Scientist: This site on a Prevotella thioesterase domain-containing protein mixes exposed hydrophobic side chains with arginines and lysines. How does a nanobody cover the greasy parts while accommodating the charges?

The target is: MDSKHIINPWKEVEGYDCFGCSPDNPLGLHMEFQEEGEDIVCHWHPQAHFQGWVNTMHGGILSTLCDETAGWVVFRKLQTTGVTTRLDVHYKKPVMTTDDTITIRGHVIGQKRNLVTVAVTIQNQCGDTCVTCEATYYTFPPEKAREMGFTHCRVEGE

The starting nanobody is: QVQLQESGGGLVQPGGSLRLSCSASGSDFSIMYAGWYRQALGKQRELVANIYIFGFTDYIDSVKGRFTISRDNAKNMVYLQMNSLKPEDTAVYFCNADVLSTGRDPELYDYWGQGTQVTVSS

Here is the predicted structure of the unmutated complex.
């Protein structure tokens, strides 16, 4: 399955300094996203300064990884913006700050009018599902998204 | 179950002001979107102003600068302040909202109030 890099639609927006995805936020997670069919995918490296307990990733940071990925599912698949109304996160196995690349993967599982549900998983390098999440978003009309600085979310070669 | 109740309509002279209120009653909900619509005699219902949960607003051109929509999330109230009223603003005004239930299975519901009459006459 081809993996296509998603071009960050926020890079030129004044004031953009997102904790999740801005490459220029010195305190941020620096997430980058690919499209793999129906899935939006982030390959991410845990780091020691994100710990909760010694050598373990903070559960709040893992929840942030899920939320940001779901937001990018909305940007790419629905070509609009929205707000998180609910995160239902289940922590099944620890993610260690010493783990190698982890994979955060999201896709739409439901939509009714402006309410969109996104399923997100975090897998470690061994393929274990460590975290599952159902994120619920209320989406804005495209005109409102443009007022927020969003125009379109494209992959390389589009 | 959520119910919307409008109030604040009435008879006013041109140039006057009215404040419409929309009260949302019920439990375990969030108003994601609210709008004021109006319907003049013999005409179709039209959007006047709307407001989203984080305060983004829209207005039709004929009311910009004269009307202000606002919300009070703590009281579950949506307001329309109408200043510099004109005879052409005469209509029944309806409150509309997208309401998200916040229970275990969230659902989005479209609710309408019964309407309140605004009459602007000299």
């Amino acid at each position: 399955m081809d993996s296509k890099h998603i071009i960050n639609p926020w890079k030129e927006v004044e004031g953009y300094d997102c904790f999740g995805c801005s490459p220029d936020n010195p305190l941020g997670l620096h997430m980058e996203f690919q499209e793999e069919g129906e899935d939006i995918v982030c390959h991410w490296h845990p780091q020691a300064h994100f710990q909760g307990w010694v050598n373990t990733m903070h559960g709040g940071i893992l929840s942030t990884l899920c939320d940001e990925t779901a937001g990018w599912v909305v940007f790419r698949k629905l070509q609009t913006t929205g707000v998180t109304t609910r995160l239902d996160v289940h922590y099944k196995k620890p993610v260690m700050t010493t783990d190698d690349t982890i994979t955060i993967r999201g896709h739409v599982i439901g939509q009714k009018r402006n309410l969109v549900t996104v399923a997100v998983t975090i897998q470690n390098q061994c393929g274990d599902t460590c975290v599952t999440c159902e994120a619920t978003y209320y989406t804005f009309p495209p005109e409102k998204a443009r007022e927020m600085g969003f125009t379109h979310c494209r992959v390389e070669g589009e | 179950q959520v119910q919307l109740q409008e109030s604040g309509g009435g008879l006013v002279q041109p140039g006057g002001s009215l404040r419409l209120s929309c009260s949302a009653s019920g439990s375990d909900f969030s108003i994601m979107y609210a709008g004021w619509y109006r319907q003049a005699l013999g005409k179709q219902r039209e959007l006047v102003a709307n407001i989203y949960i984080f305060g983004f607003t829209d207005y039709i051109d004929s009311v910009k600068g004269r009307f202000t929509i606002s919300r009070d999330n703590a009281k579950n109230m949506v307001y329309l302040q109408m200043n510099s009223l004109k005879p052409e603003d005469t209509a029944v005004y309806f409150c509309n909202a997208d309401v998200l239930s916040t229970g275990r299975d969230p659902e989005l519901y479209d609710y309408w109030g019964q309407g309140t009459q605004v009459t602007v006459s000299s």

Colleague: All structures and binding outcomes here are computed, not measured. Numbering runs sequentially along each chain, not by an antibody scheme. The nanobody's CDR2 meets the target's V83, F140 and K144, while CDR3 spans target R86, K112, R113, L115 and Y138. Each design mutates the reference, meaning the best nanobody so far.

Scientist: Should I expect F56V to boost binding?

Colleague: No, a decline is predicted. In CDR2, F56 rests against target K144 and M148. Short, branched valine may fill that space poorly, but the modelled placement is too uncertain to tell.

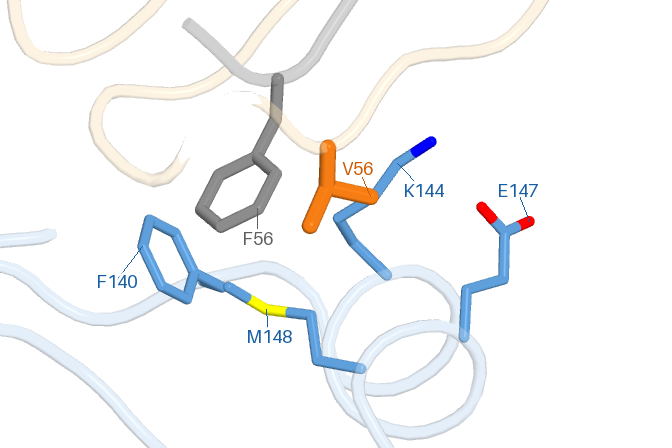
F56V near target K144 and M148, with the old side chain gray, the new one orange and target residues blue. Each close-up shows one of several predicted models, with close polar atoms joined by dashes; the discussion ignores those that don't recur across predictions.

Scientist: Does F56Y+L100E+L108F bind more tightly or more loosely?

Colleague: Far more loosely, by prediction, with no reliable binding geometry. In the reference's CDR3, L100 touches target T85 and L115, and L108 touches N114, L115 and Y138. Charge or bulk could upset that patch, though F56Y may contribute too.

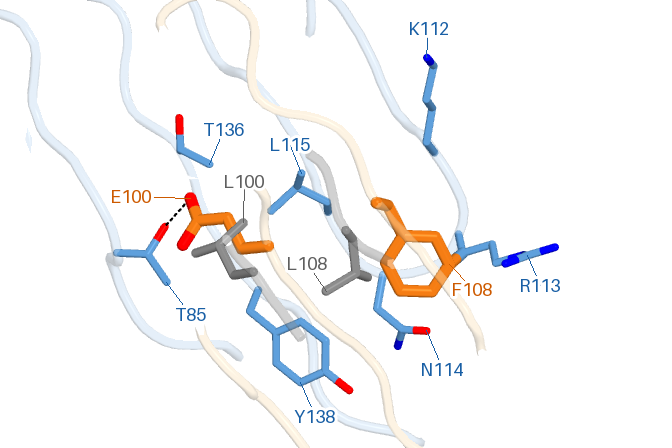
L108F and L100E near target T85, L115 and Y138.

Scientist: Is I53L+D98I+Y109G a better or a worse binder?

Colleague: Much worse, in the prediction, and its position is unresolved. Binder I53 and Y109 only graze the target, but D98 forms a salt bridge with target R113 and a hydrogen bond to Y138. Isoleucine can make neither, so D98I is a plausible culprit.

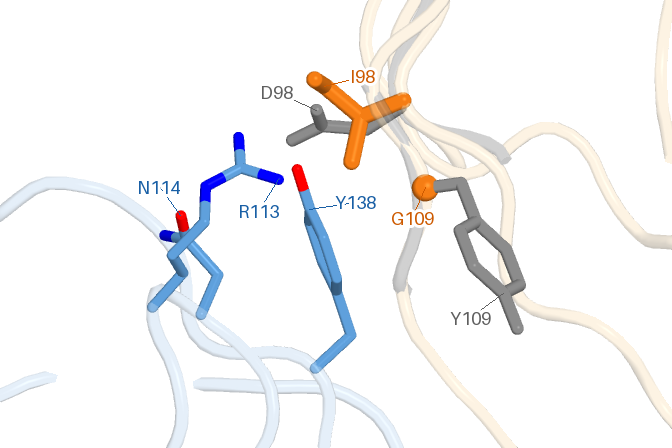
D98I and Y109G, overlaid on the earlier pose, near target R113 and Y138.

Scientist: Does F54L compromise recognition of the target?

Colleague: No, predicted recognition improves. In CDR2, F54 contacts target V83, whereas leucine reaches both V83 and F140. A smaller, flexible hydrophobe seems to fit between them better. This design becomes the reference.

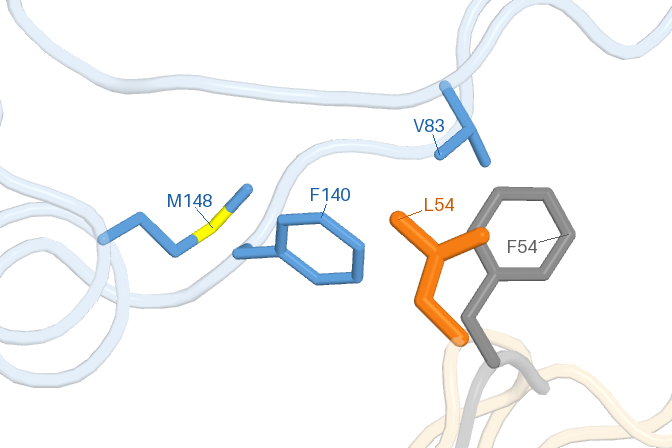
F54L near target V83 and F140.

Scientist: Does M32L+Y52F+D58Y disrupt association?

Colleague: Yes, severe disruption is predicted, leaving no dependable pose. Binder M32, in CDR1, lies against target Y138, and Y52 against F140, P141 and K144. Binder D58 pairs with target K144, though it sits near the like-charged E147. Losing that salt bridge may hurt, but the mutations cannot be separated.

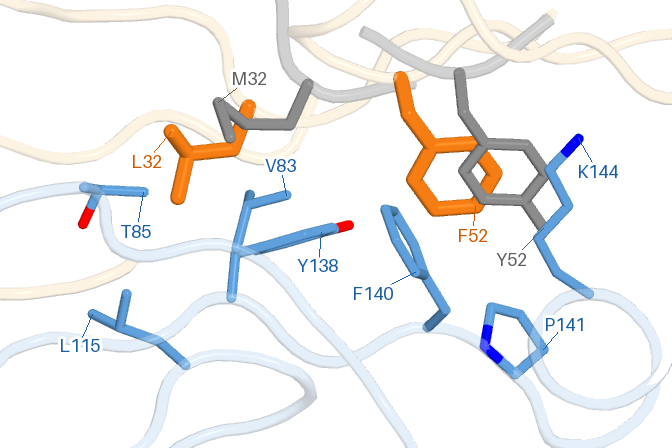
Y52F and M32L near target Y138, F140 and K144.

Scientist: Does D98E+R104E+P106L make a better binder?

Colleague: Yes, it is predicted to. Binder E98 keeps the bonds to target R113 and Y138, and its longer chain also leans on Y138. Binder R104 and P106 only skim target R86, whereas E104 makes a backbone hydrogen bond to it and L106 settles against R86 and T136. Target R113 also gains a backbone hydrogen bond from binder L108 and a salt bridge with D110. More acid and a fuller hydrophobic fit plausibly suit this basic surface. All three mutations enter the reference, sharing the credit.

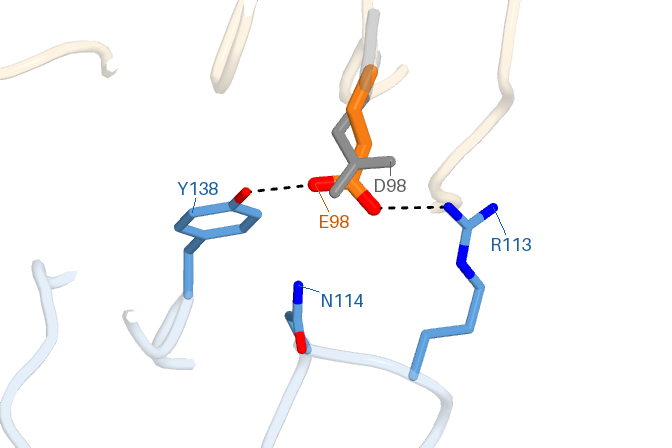
D98E near target R113 and Y138.

Scientist: Should I expect F56Q to boost binding?

Colleague: No, expect about the same. Glutamine trades the contacts with target K144 and M148 for F140, which binder I53 now touches too. The exchange seems even, so a ring is not essential here. The reference keeps F56.

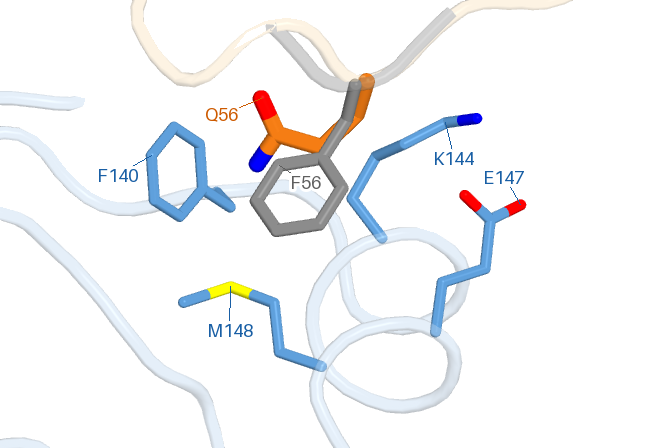
F56Q near target F140, K144 and M148.

Scientist: Does D105E bind more tightly or more loosely?

Colleague: Neither; predicted binding is comparable. Neither acid at this CDR3 position makes lasting contact with the target, so the reference stands.

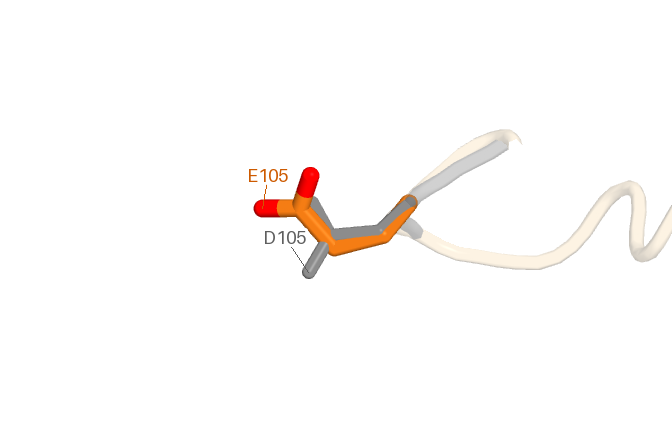
D105E, with no target residue close enough to draw.

Scientist: Does L54D+E98N+E104Y give a better or a worse binder?

Colleague: A far worse one is predicted, without a trustworthy placement. Aspartate brings charge to where leucine meets target V83 and F140, and asparagine cannot form the salt bridge to target R113. Tyrosine removes an acid near target R86. Any of these could matter.

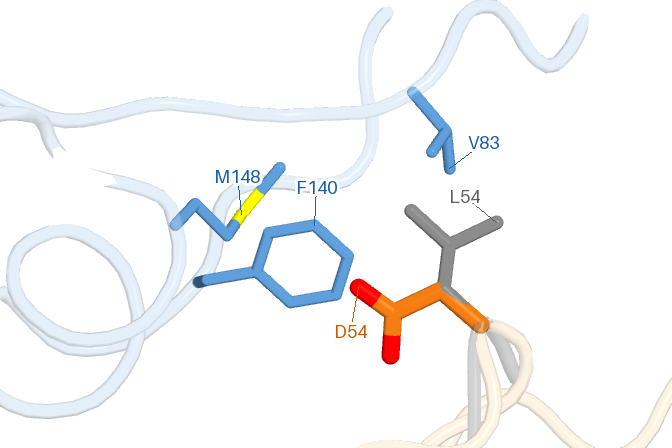
L54D, overlaid on the earlier pose, near target V83 and F140.

Scientist: Does Y33T+E104L+L106D compromise recognition?

Colleague: Yes, predicted recognition suffers. Binder T33 hydrogen-bonds to target Y138, which Y33 only brushes, and I53 reaches target F140. But D106 swaps leucine's fit against target R86 and T136 for a salt bridge to R86, and binder positions 103 and 104 lose their backbone hydrogen bonds to that arginine. The gains apparently fail to repay those losses.

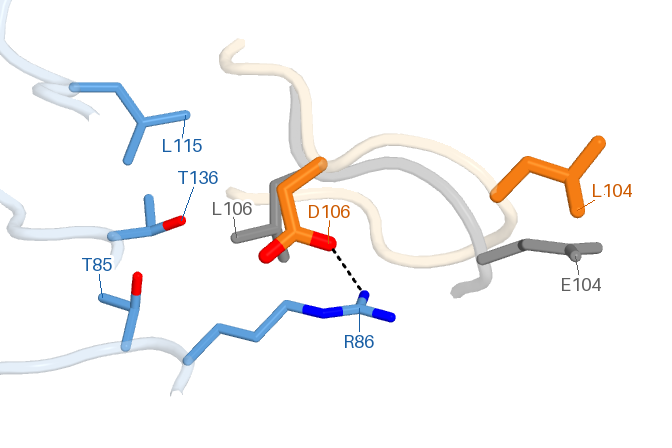
L106D and E104L near target R86 and T136.

Scientist: Does M32L+L54K+E104D disrupt association?

Colleague: Yes, badly, according to the prediction. Binder L32 still touches target Y138, and D104 keeps the backbone bond to R86. Binder K54 holds target V83 but loses F140. That is a small change for so large a drop; charge in a hydrophobic spot may explain more.

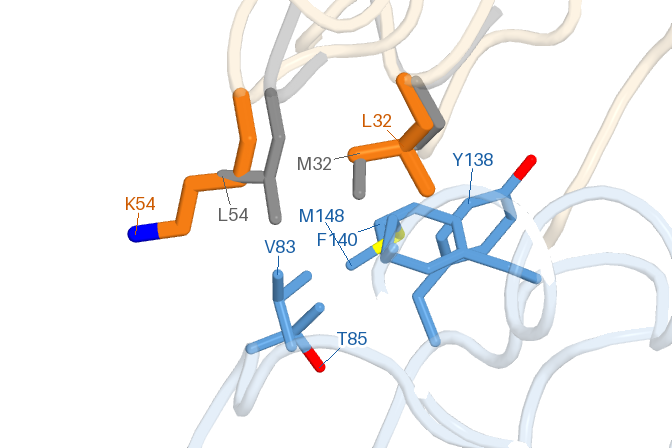
L54K and M32L near target V83, Y138 and F140.

Scientist: Does Y52F+E104R+L106P make a better binder?

Colleague: No, a worse one is expected. Binder F52 retains tyrosine's contacts with target F140, P141 and K144. The other mutations restore starting residues, giving up the bond from position 104 to target R86 and leucine's fit against R86 and T136. That probably explains the decline, though the lost hydroxyl could count.

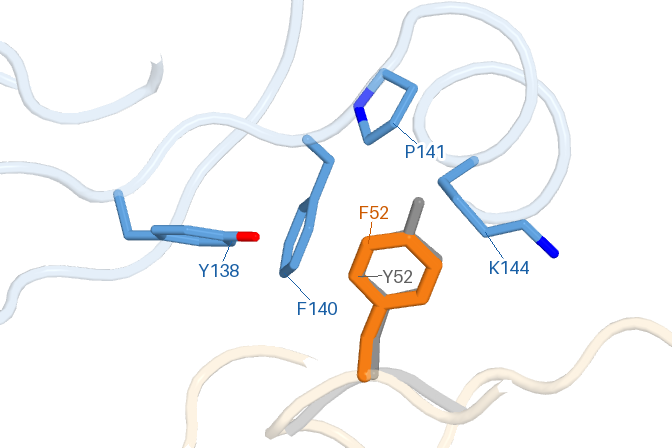
Y52F near target F140, P141 and K144.

Scientist: Should I expect F56V+G103Y+L108Y to boost binding?

Colleague: No, expect a steep decline, with no clear docking position. Valine at 56 is unfavorable even alone in the starting nanobody. Binder G103 makes a backbone bond to target R86, and L108 nestles among target R113, N114, L115 and Y138. Tyrosines might crowd either spot.

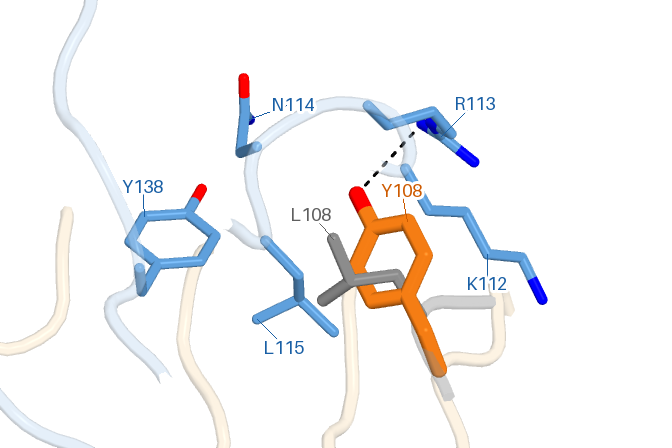
L108Y near target R113, L115 and Y138.

Scientist: Does D110S bind more tightly or more loosely?

Colleague: More loosely, by prediction. In CDR3, D110 forms a salt bridge with target R113, which neutral serine hardly reaches. This lone mutation suggests that the charge pair contributes.

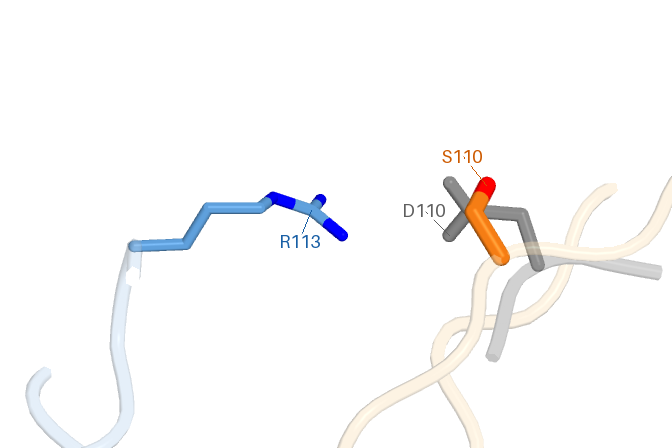
D110S near target R113.

Scientist: Is L108F a better or a worse binder?

Colleague: It is predicted to be far worse. Phenylalanine still touches target R113 and Y138, but loses N114, L115 and the backbone bond to R113. Binder E98 also stops leaning on target Y138. The ring seems the wrong shape for this spot, which may help explain the earlier declines with aromatics here.

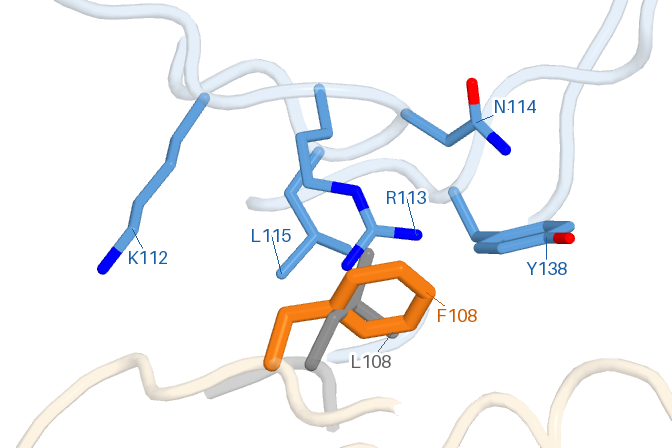
L108F near target R113, N114, L115 and Y138.

Scientist: Does S30R+Y33K+F56Q compromise recognition?

Colleague: No, recognition is predicted to improve. In CDR1, R30 grazes target T84 and T85, where serine has no steady contact, and K33 only brushes target Y138, as tyrosine does. Binder Q56 again trades target K144 and M148 for F140, joined by I53. Since F56Q alone changes little, the CDR1 mutations probably contribute, but their faint contacts do not explain how. All three are kept.

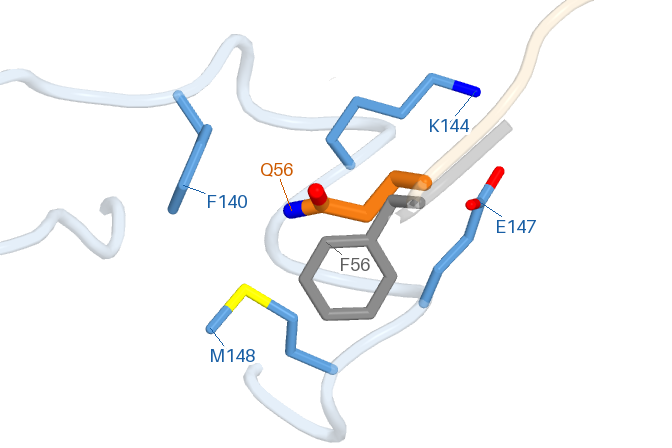
F56Q near target F140, K144 and M148.

Scientist: Which design is best overall?

Colleague: That last one, S30R+Y33K+F54L+F56Q+D98E+R104E+P106L. It has a confidently modelled interface and is predicted to bind far better than the start.

Its sequence is: QVQLQESGGGLVQPGGSLRLSCSASGSDFRIMKAGWYRQALGKQRELVANIYILGQTDYIDSVKGRFTISRDNAKNMVYLQMNSLKPEDTAVYFCNAEVLSTGEDLELYDYWGQGTQVTVSS

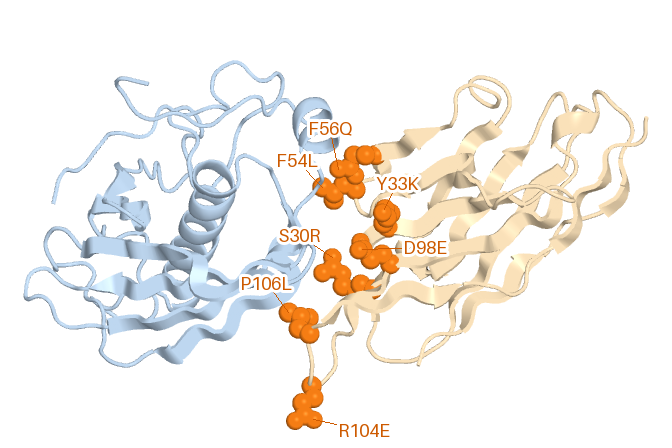
The final complex, with the target pale blue, the binder pale orange and side chains that differ from the start as orange spheres.

Scientist: So what does this target want from a binder?

Colleague: The predictions favor leucine at binder positions 54, against target V83 and F140, and 108, against L115 and Y138. They also favor acids at 98 and 110 around target R113. Single mutations support the choices at 54, 108 and 110. Binder E104 and L106, beside target R86, have support only in combination, as do E98, R30 and K33.

The best model also retains binder M32, Y52 and L100 as nonpolar contacts, with D58 and E107 pairing with target K144 and K112. Position 56 accepts phenylalanine or glutamine, and 105 either acid.

The predictions disfavor aromatics at 108, valine at 56 and losing the charge at 110. Less certainly, they disfavor charges at 54, 100 or 106, and neutral residues at 58 or 98.